A tryptophan, set in a loop near the amino terminus, was the most distinctive residue of this site on the target, a transcriptional regulator. Around it lay mostly helical surface, where leucines and methionines mixed with arginines and lysines.

Target sequence: MIEKASDATARSRWAPAPDQLPGDLTELTGPTQGTVVLPLHLAWSGLRAFDLGDEKLLLGMYRIVLLNGRREDYTCYLDAAQLIAHWPILRKMLGRGVRTVWEDRFAQLQPAAAA

The starting design was a helical minibinder of 71 residues: MTIEEFLRKWFEKMKKDPFLGEAYAPYIIYKLAKRFGLSNEQEDAAEEAYMEYASTGNYDVVIREIIRRLQ

Computed backbone of the complex, before any changes:
């Protein structure tokens, strides 16, 4: 999220600043199962509780965190293996800005690693 | 199929699915770019037009402005 905390839907517009990304995907140690409740700054409207056992809800939560979050949100809520495994679907749902920033930073998300 | 027809079809589908709703917008623009061979600049422009005009609540306006940005 940019300096405008009240604009939770903005990307800068659809992309985080590159310095908000983790230094390495291994920093992403969020939950992989159970129900996660997102804080208001990430999910200020709509669904806030996500059962990670349901793939649709996992993808929805990951999308919200990637679009609205910053470094501490990524490390708190995303898991590296889950992110890599679901990236082929997620990358289509994030907009080009977010997709590009993450793919440029992390080889594990590159198209060659995905189908 | 024209860009207008494509966008109208997918925005109508997005409107009918309240669970996924506006979360589909980046996906629709991704599909638009793939279907019509849009450049990176054109895809960015389409996304920017959606973001600028989505709050109007009028998909006819949104579609018109997306198409304008692709020209």
């Amino acid at each position: 999220m940019i300096e405008k905390a009240s604009d939770a839907t903005a990307r800068s517009r659809w992309a985080p600043a590159p310095d908000q990304l983790p230094g390495d995907l291994t920093e992403l140690t969020g939950p992989t199962q159970g129900t996660v409740v997102l804080p208001l700054h990430l999910a200020w409207s709509g669904l806030r509780a996500f059962d990670l056992g349901d793939e649709k809800l996992l993808l929805g939560m990951y999308r919200i965190v990637l679009l609205n979050g910053r470094r501490e949100d990524y490390t708190c809520y995303l898991d590296a293996a889950q992110l890599i495994a679901h990236w082929p679907i997620l990358r289509k749902m994030l907009g080009r800005g977010v997709r590009t920033v993450w793919e440029d930073r992390f080889a594990q998300l590159q198209p060659a690693a995905a189908a | 199929m024209t860009i207008e027809e494509f966008l109208r079809k997918w925005f109508e589908k997005m409107k009918k699915d309240p669970f996924l709703g506006e979360a589909y917008a980046p996906y629709i623009i991704y599909k638009l770019a793939k279907r019509f061979g849009l450049s990176n600049e054109q895809e960015d422009a389409a996304e920017e037009a959606y973001m600028e005009y989505a709050s109007t609540g009028n998909y006819d306006v949104v579609i018109r402005e997306i198409i304008r940005r692709l020209q």

Nothing here was measured: every structure and every effect on binding came from a prediction model. The starting design had no reliably modelled position on the target. Each variant was made from the best design up to that point, the working design, and compared with it.

## Variant 1: D44Q+E47D

D44Q+E47D underperformed in silico. The pair removed one negative charge from the binder's third helix and shortened the side chain carrying another. Neither parent nor variant docked convincingly, so the loss could not be traced to a contact, and both mutations were dropped.

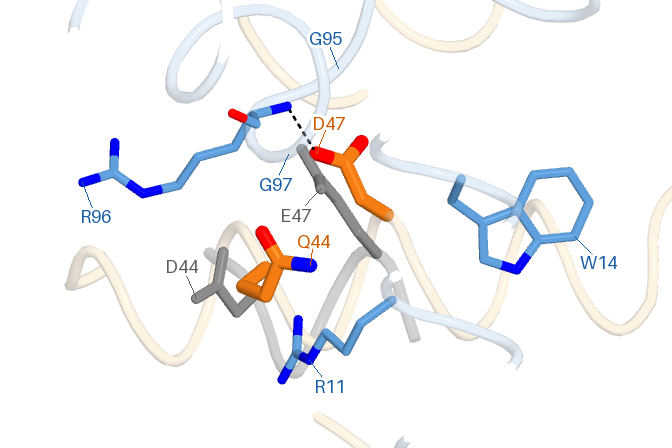
D44Q+E47D near target W14, G95 and R96, with old side chains in gray, new ones in orange and target residues in blue. Dashes in these pictures mark polar contacts in a single prediction; the discussion ignores those that don't recur across predictions.

## Variant 2: E48Y

E48Y left computed binding about level. An aromatic ring replaced an acid on the third helix, but the binder's placement remained uncertain, and the starting design stayed.

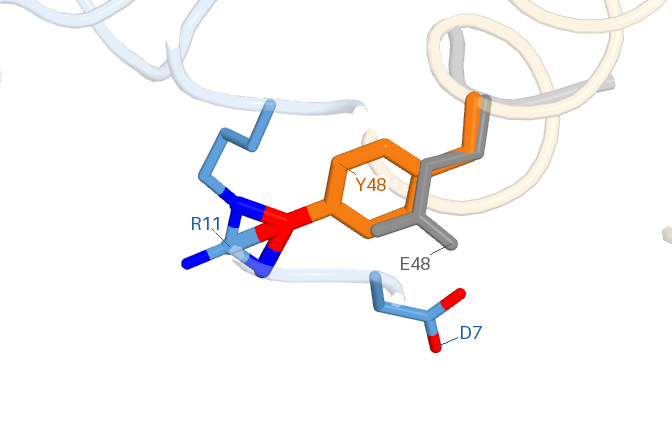
E48Y with target D7 and R11.

## Variant 3: D44N+E47D

The predicted effect of D44N+E47D was negative. Asparagine kept the size of the aspartate while removing its charge, and again no dependable complex emerged. Since both this variant and the first contained E47D, the fault could have lain at either position.

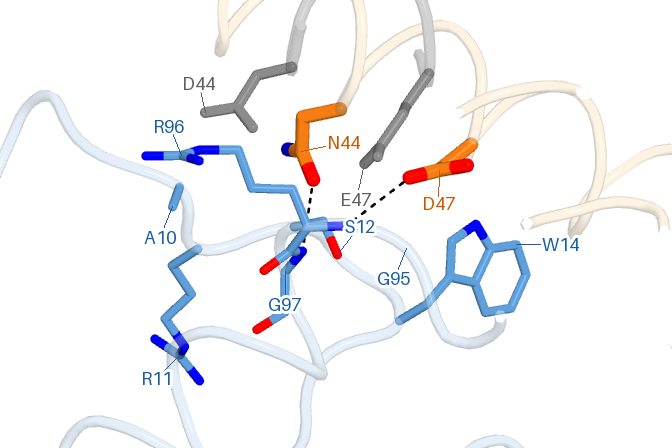
D44N+E47D with target R11, W14, G95 and R96.

## Variant 4: D44Q+E48V

With D44Q+E48V, computed binding went down. The third helix lost two acids and took on valine, which is a poor helix former. Either change might have mattered, but without a settled binding mode there were no contacts to judge by.

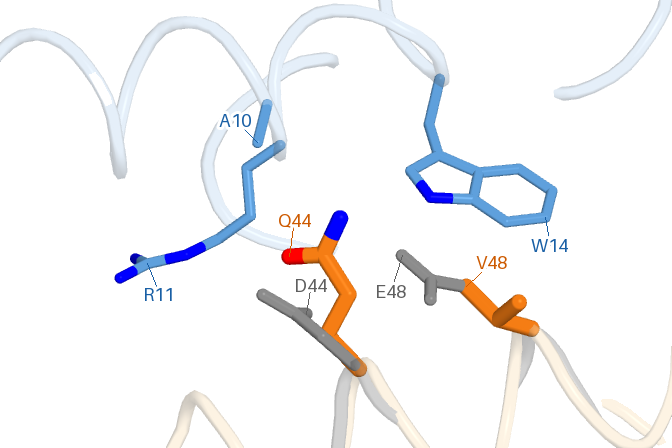
D44Q+E48V with target A10, R11 and W14, the old binder laid onto the new pose.

## Variant 5: F19Q

F19Q made no appreciable difference in silico. It exchanged a hydrophobic ring for a polar amide in the loop before the binder's second helix. As neither version found a definite place on the target, this said little about what the ring could do, and F19 was retained.

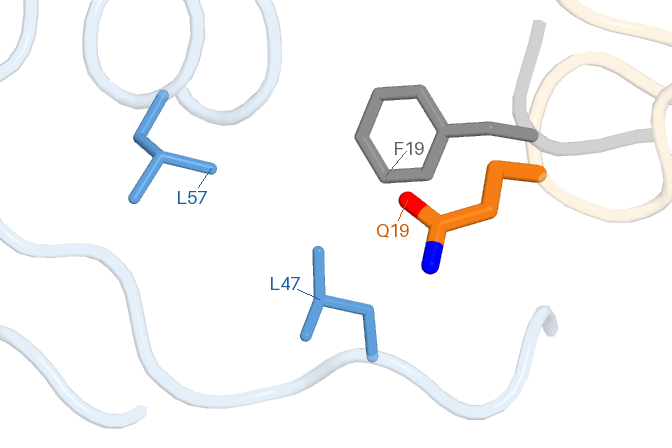
F19Q with target L47 and L57.

## Variant 6: L20M

L20M gave a predicted gain. The complex could now be modelled with confidence, although the new methionine, at the start of the binder's second helix, made no consistent contact with the target. Its flexible, unbranched chain may have helped that end of the helix settle, but the contacts did not explain the result. This became the working design.

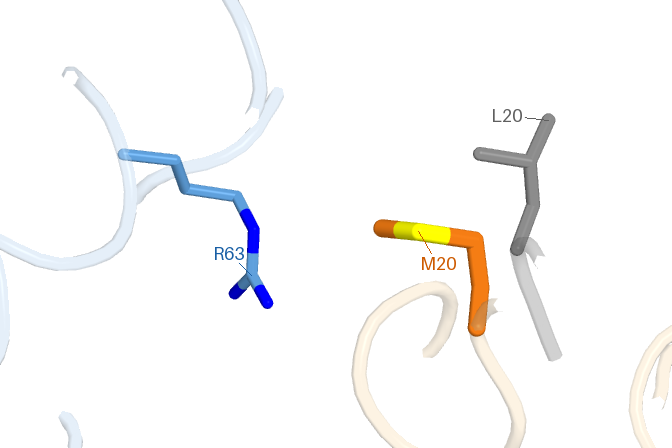
L20M with target R63.

## Variant 7: Y30D+N40W

Y30D+N40W brought a large predicted loss. In the working design, Y30 on the second helix had rested against target K92 and R99, and N40 on the third against target R96. After the mutations, the binder no longer docked reliably.

Lysine and arginine have long hydrocarbon stems on which a tyrosine ring can lie. Aspartate offered a complementary charge but little of that surface, while tryptophan may have been too bulky beside target R96. The two effects could not be separated, and neither mutation was kept.

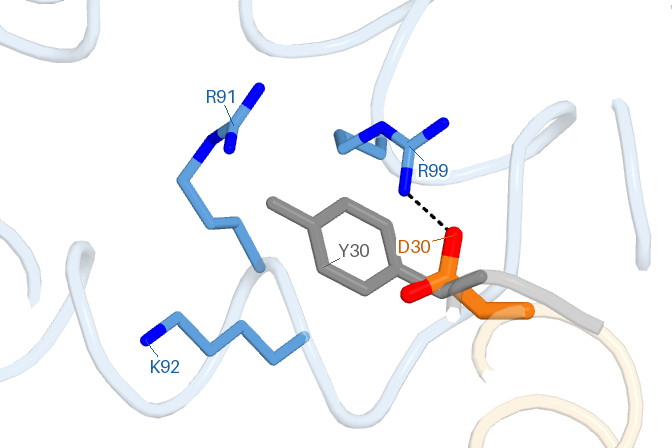
Y30D with target R91, K92 and R99.

## Variant 8: E48M

Computed binding went down with E48M. The binder's glutamate had only grazed target R11, and methionine found no lasting partner. A loose attraction between acid and arginine may have been lost, though so faint a contact was thin evidence, and tyrosine had been tolerated here in the starting design.

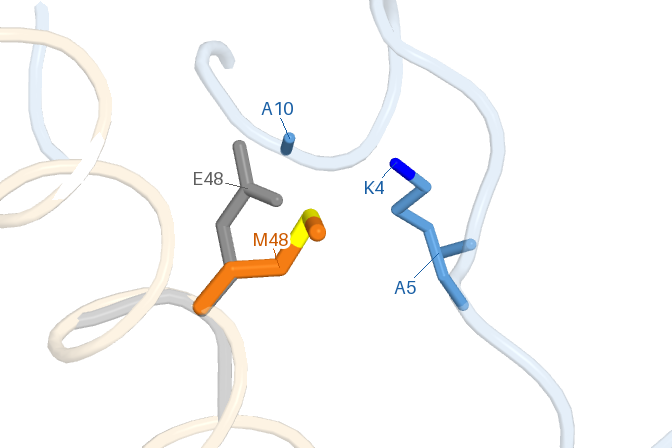
E48M with target K4, A5 and A10, the old binder laid onto the new pose.

## Variant 9: E22K+Y53F

E22K+Y53F underperformed the working design in silico. Neither binder residue had been in regular contact with the target, yet the variant lost its well-defined placement. Reversing a charge on the second helix could have been unfavorable near so basic a surface, or the hydroxyl removed from the third helix could have mattered within the binder. The contacts gave no answer.

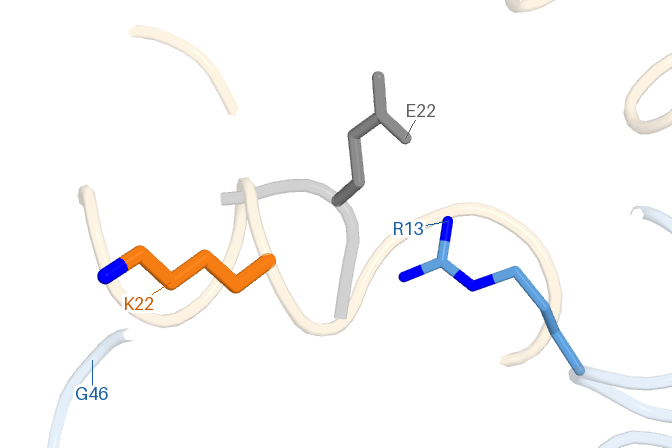
E22K with target R13 and G46, the variant laid onto the earlier design's pose.

## Variant 10: A54F

For A54F, the predicted effect was negative. This alanine, late in the third helix, had no stable contact with the target, and with phenylalanine the docking became uncertain. The ring may have crowded the binder's own helices, since no lost interaction at this position accounted for the result.

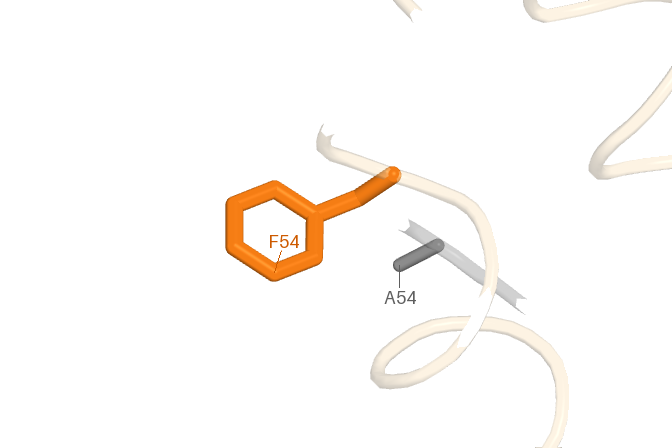
A54F, with no target residue close enough to be drawn.

## Variant 11: M51F

M51F produced a predicted loss. The methionine, on the third helix, had fitted against target A10, R11 and W14, whereas phenylalanine only brushed W14. Binder E47 also lost its packing against that tryptophan, and although binder F19 gained contact with target L57, this did not compensate. A flexible side chain seemed to follow the surface around the target's indole better than a rigid ring could, so M51 stayed.

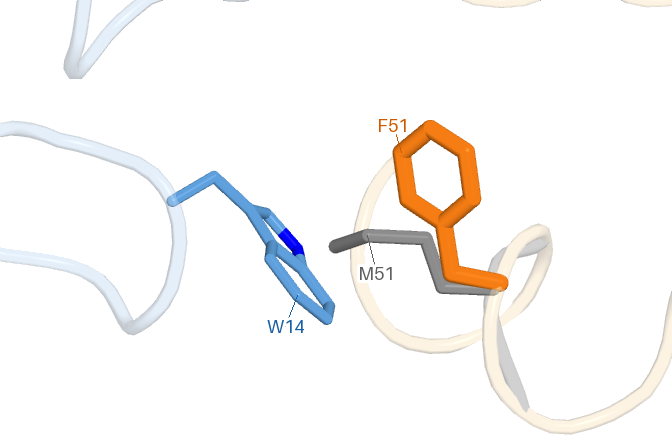
M51F with target W14, the old binder laid onto the new pose.

## Variant 12: F19D+E48W

Computed binding fell with F19D+E48W. Binder F19 had lightly touched target L47, as binder E48 had target R11, and the variant could not be placed with any certainty. An aspartate would be a poor neighbor for leucine, and tryptophan gave up the charge that suited arginine. Both explanations were plausible, but the pair did not distinguish them.

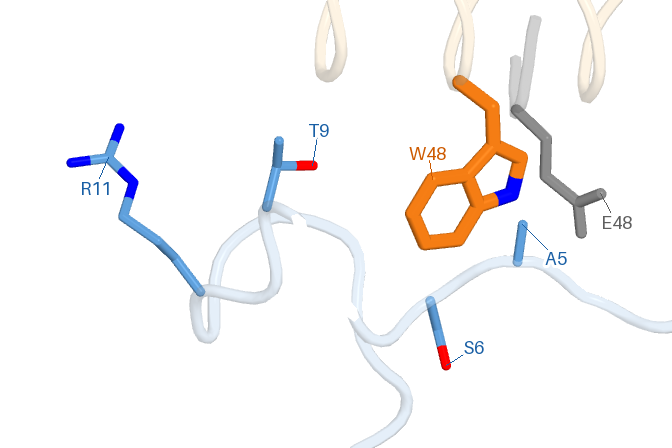
E48W with target A5, S6, T9 and R11.

## Variant 13: Y27M

Y27M underperformed in silico. The tyrosine, on the second helix, had lain against target K92, and with methionine the binding mode was no longer clear. The position may have needed a firmer shape against the lysine's stem than a mobile, unbranched chain provided. The working design still carried only L20M.

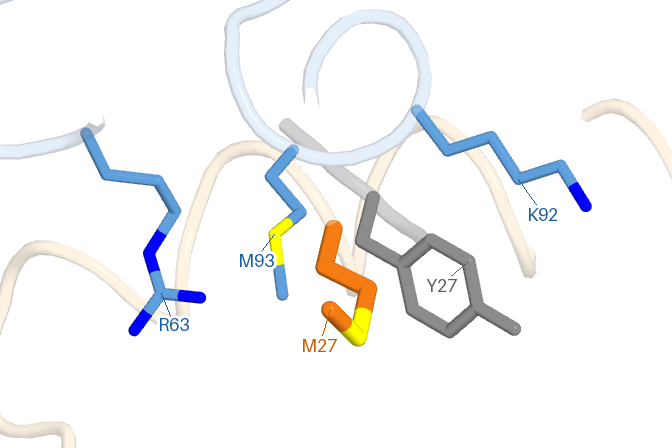
Y27M with target R63, K92 and M93.

## Variant 14: P26F

P26F gave a large predicted gain. Proline had sat against target W14, M93 and L94, and phenylalanine met the same residues. The new contacts appeared one turn earlier on the binder's second helix, where E22 packed against target R63 and formed a salt bridge with it, and A23 reached target M93.

The larger ring probably covered this hydrophobic patch more fully. Replacing proline also restored a backbone amide hydrogen, which may have regularized the helix and brought those neighbors into position. P26F joined L20M in the working design.

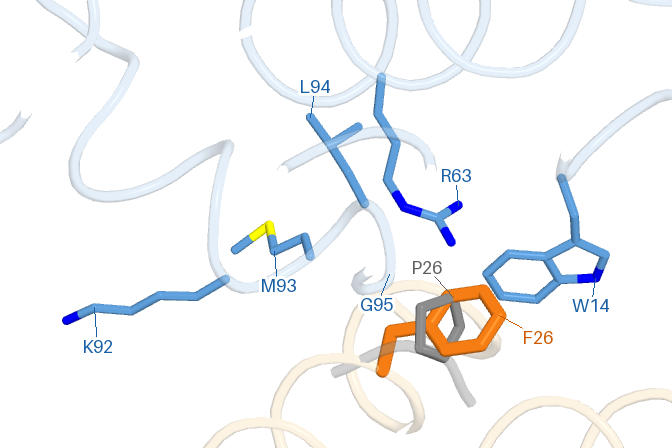
P26F with target W14, R63, M93 and L94.

## Variant 15: T56S

Computed binding was essentially unchanged by T56S. The mutation removed a methyl group at the end of the third helix, where neither side chain engaged the target consistently. It was not carried forward.

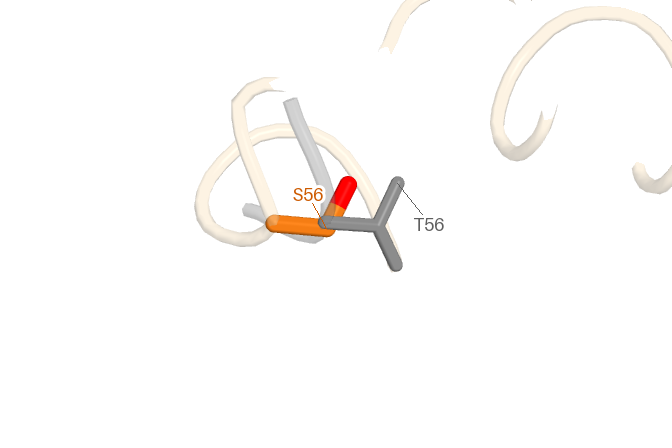
T56S, with no target residue near enough to be drawn.

## Variant 16: Y27I+D44E

Y27I+D44E outperformed the working design in silico. Isoleucine preserved the tyrosine's packing against target K92, along with a hydrogen bond between the two backbones, and also reached target M93. Glutamate kept the aspartate's packing and salt bridge with target R96. The binder shifted as a whole: its D17 formed a salt bridge with target K56, while its F19 left that lysine and settled against target F50 and G60.

Isoleucine is compact and branched, and may have supplied the firm shape that methionine lacked. The longer acid may have let the binder move while holding on to the arginine. Neither mutation was tested alone, so the credit belonged to the pair, and both were kept.

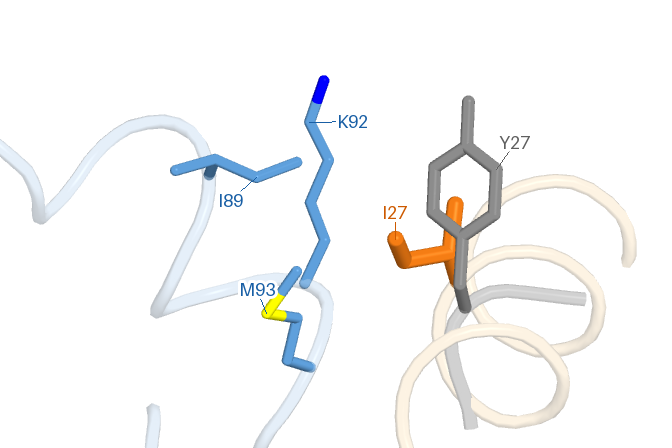
Y27I with target I89, K92 and M93.

## Variant 17: E48M+Y50L

E48M+Y50L led to a predicted loss. Binder E48 had by now come to rest against target W14, a contact that methionine did not maintain, and position 50 had no persistent target partner with either side chain. Farther away, binder F19 slipped from target F50 and G60 back to K56, and binder F26 lost target L94.

These changes suggested that altering the third helix had disturbed the seating of the whole interface. The result agreed with the earlier loss from E48M alone, although Y50L may have contributed.

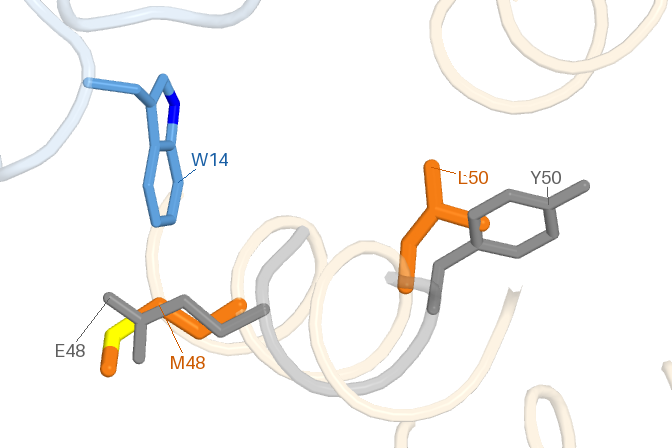
E48M+Y50L with target W14.

## Variant 18: V62I

The predicted effect of V62I was negative. Neither valine nor isoleucine at this position on the fourth helix made sustained contact with the target. The extra carbon may have strained the binder's own packing, but the interface offered no explanation, and valine remained.

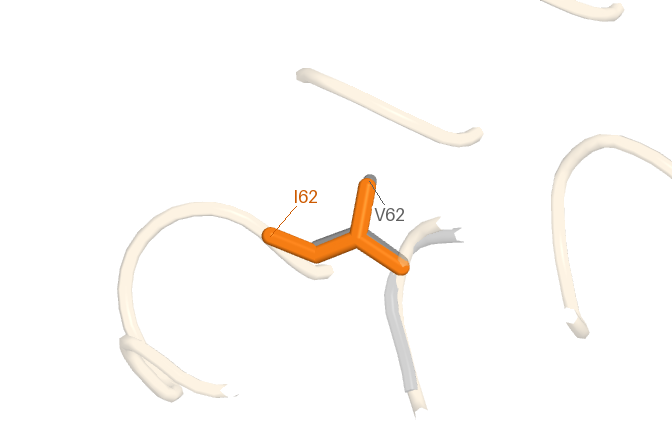
V62I, the old binder laid onto the new pose, with no target residue close enough to be drawn.

## Variant 19: F26E

With F26E, computed binding went down sharply. Phenylalanine had covered target M93, L94 and G95, and with glutamate the binder lost any dependable position. Although the site was rich in basic residues, this patch was nonpolar, and a carboxylate there would presumably have shed water without finding a partner. The order of preference, phenylalanine over both proline and glutamate, pointed to a need for hydrophobic bulk. F26 stayed.

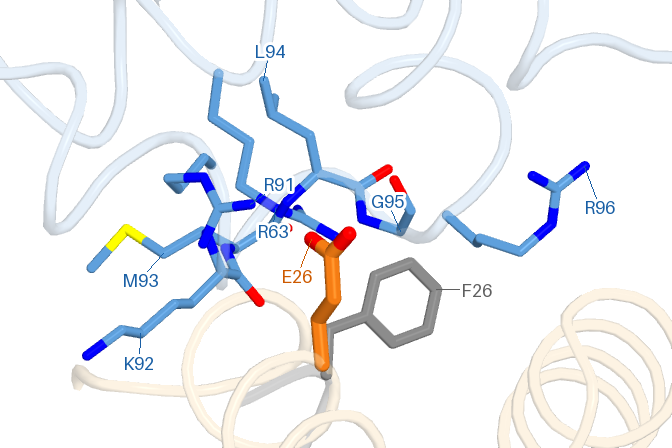
F26E with target M93, L94 and G95, the variant laid onto the earlier design's pose.

## The final design

The best design was variant 16, which carried L20M+P26F+Y27I+D44E. It far outperformed the starting design in silico, and its interface was modelled with confidence.

Final sequence: MTIEEFLRKWFEKMKKDPFMGEAYAFIIIYKLAKRFGLSNEQEEAAEEAYMEYASTGNYDVVIREIIRRLQ

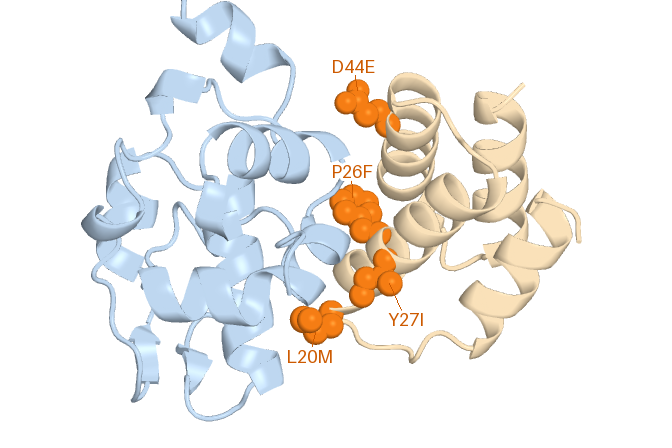
The final complex, with the target in pale blue, the binder in pale orange and the side chains that differ from the start as orange spheres.

## What the target wanted from a binder

The predictions favored a hydrophobic center built around target M93. Binder M20, A23, F26 and I27 all met that methionine in the final model, and F26 extended over target L94 and G95. The clearest preference was for a large nonpolar ring at position 26. A branched hydrophobic residue suited position 27, at least alongside E44, and binder F19 continued the surface across target L47, F50, L57 and G60.

Around that center, the models placed acids opposite the target's basic residues. Binder D17 paired with target K56, E22 with R63, E43 with R99 and E44 with R96, while binder E47 hydrogen-bonded to the backbone of target R96. Binder Y30 lay along target K92 and R99 and hydrogen-bonded to R91, with binder N40 beside target R96. Most of these roles rested on the modelled contacts, since they were not tested singly. Against target W14, the predictions favored keeping the binder's E48 and its flexible M51.

They disfavored a charge at position 26, methionine at 27 or 48, and phenylalanine at 51, as well as the combinations that removed Y30 or the acids at 22 and 44. Added bulk at 54 and 62 also lowered computed binding, so even positions that did not touch the target were not free to change.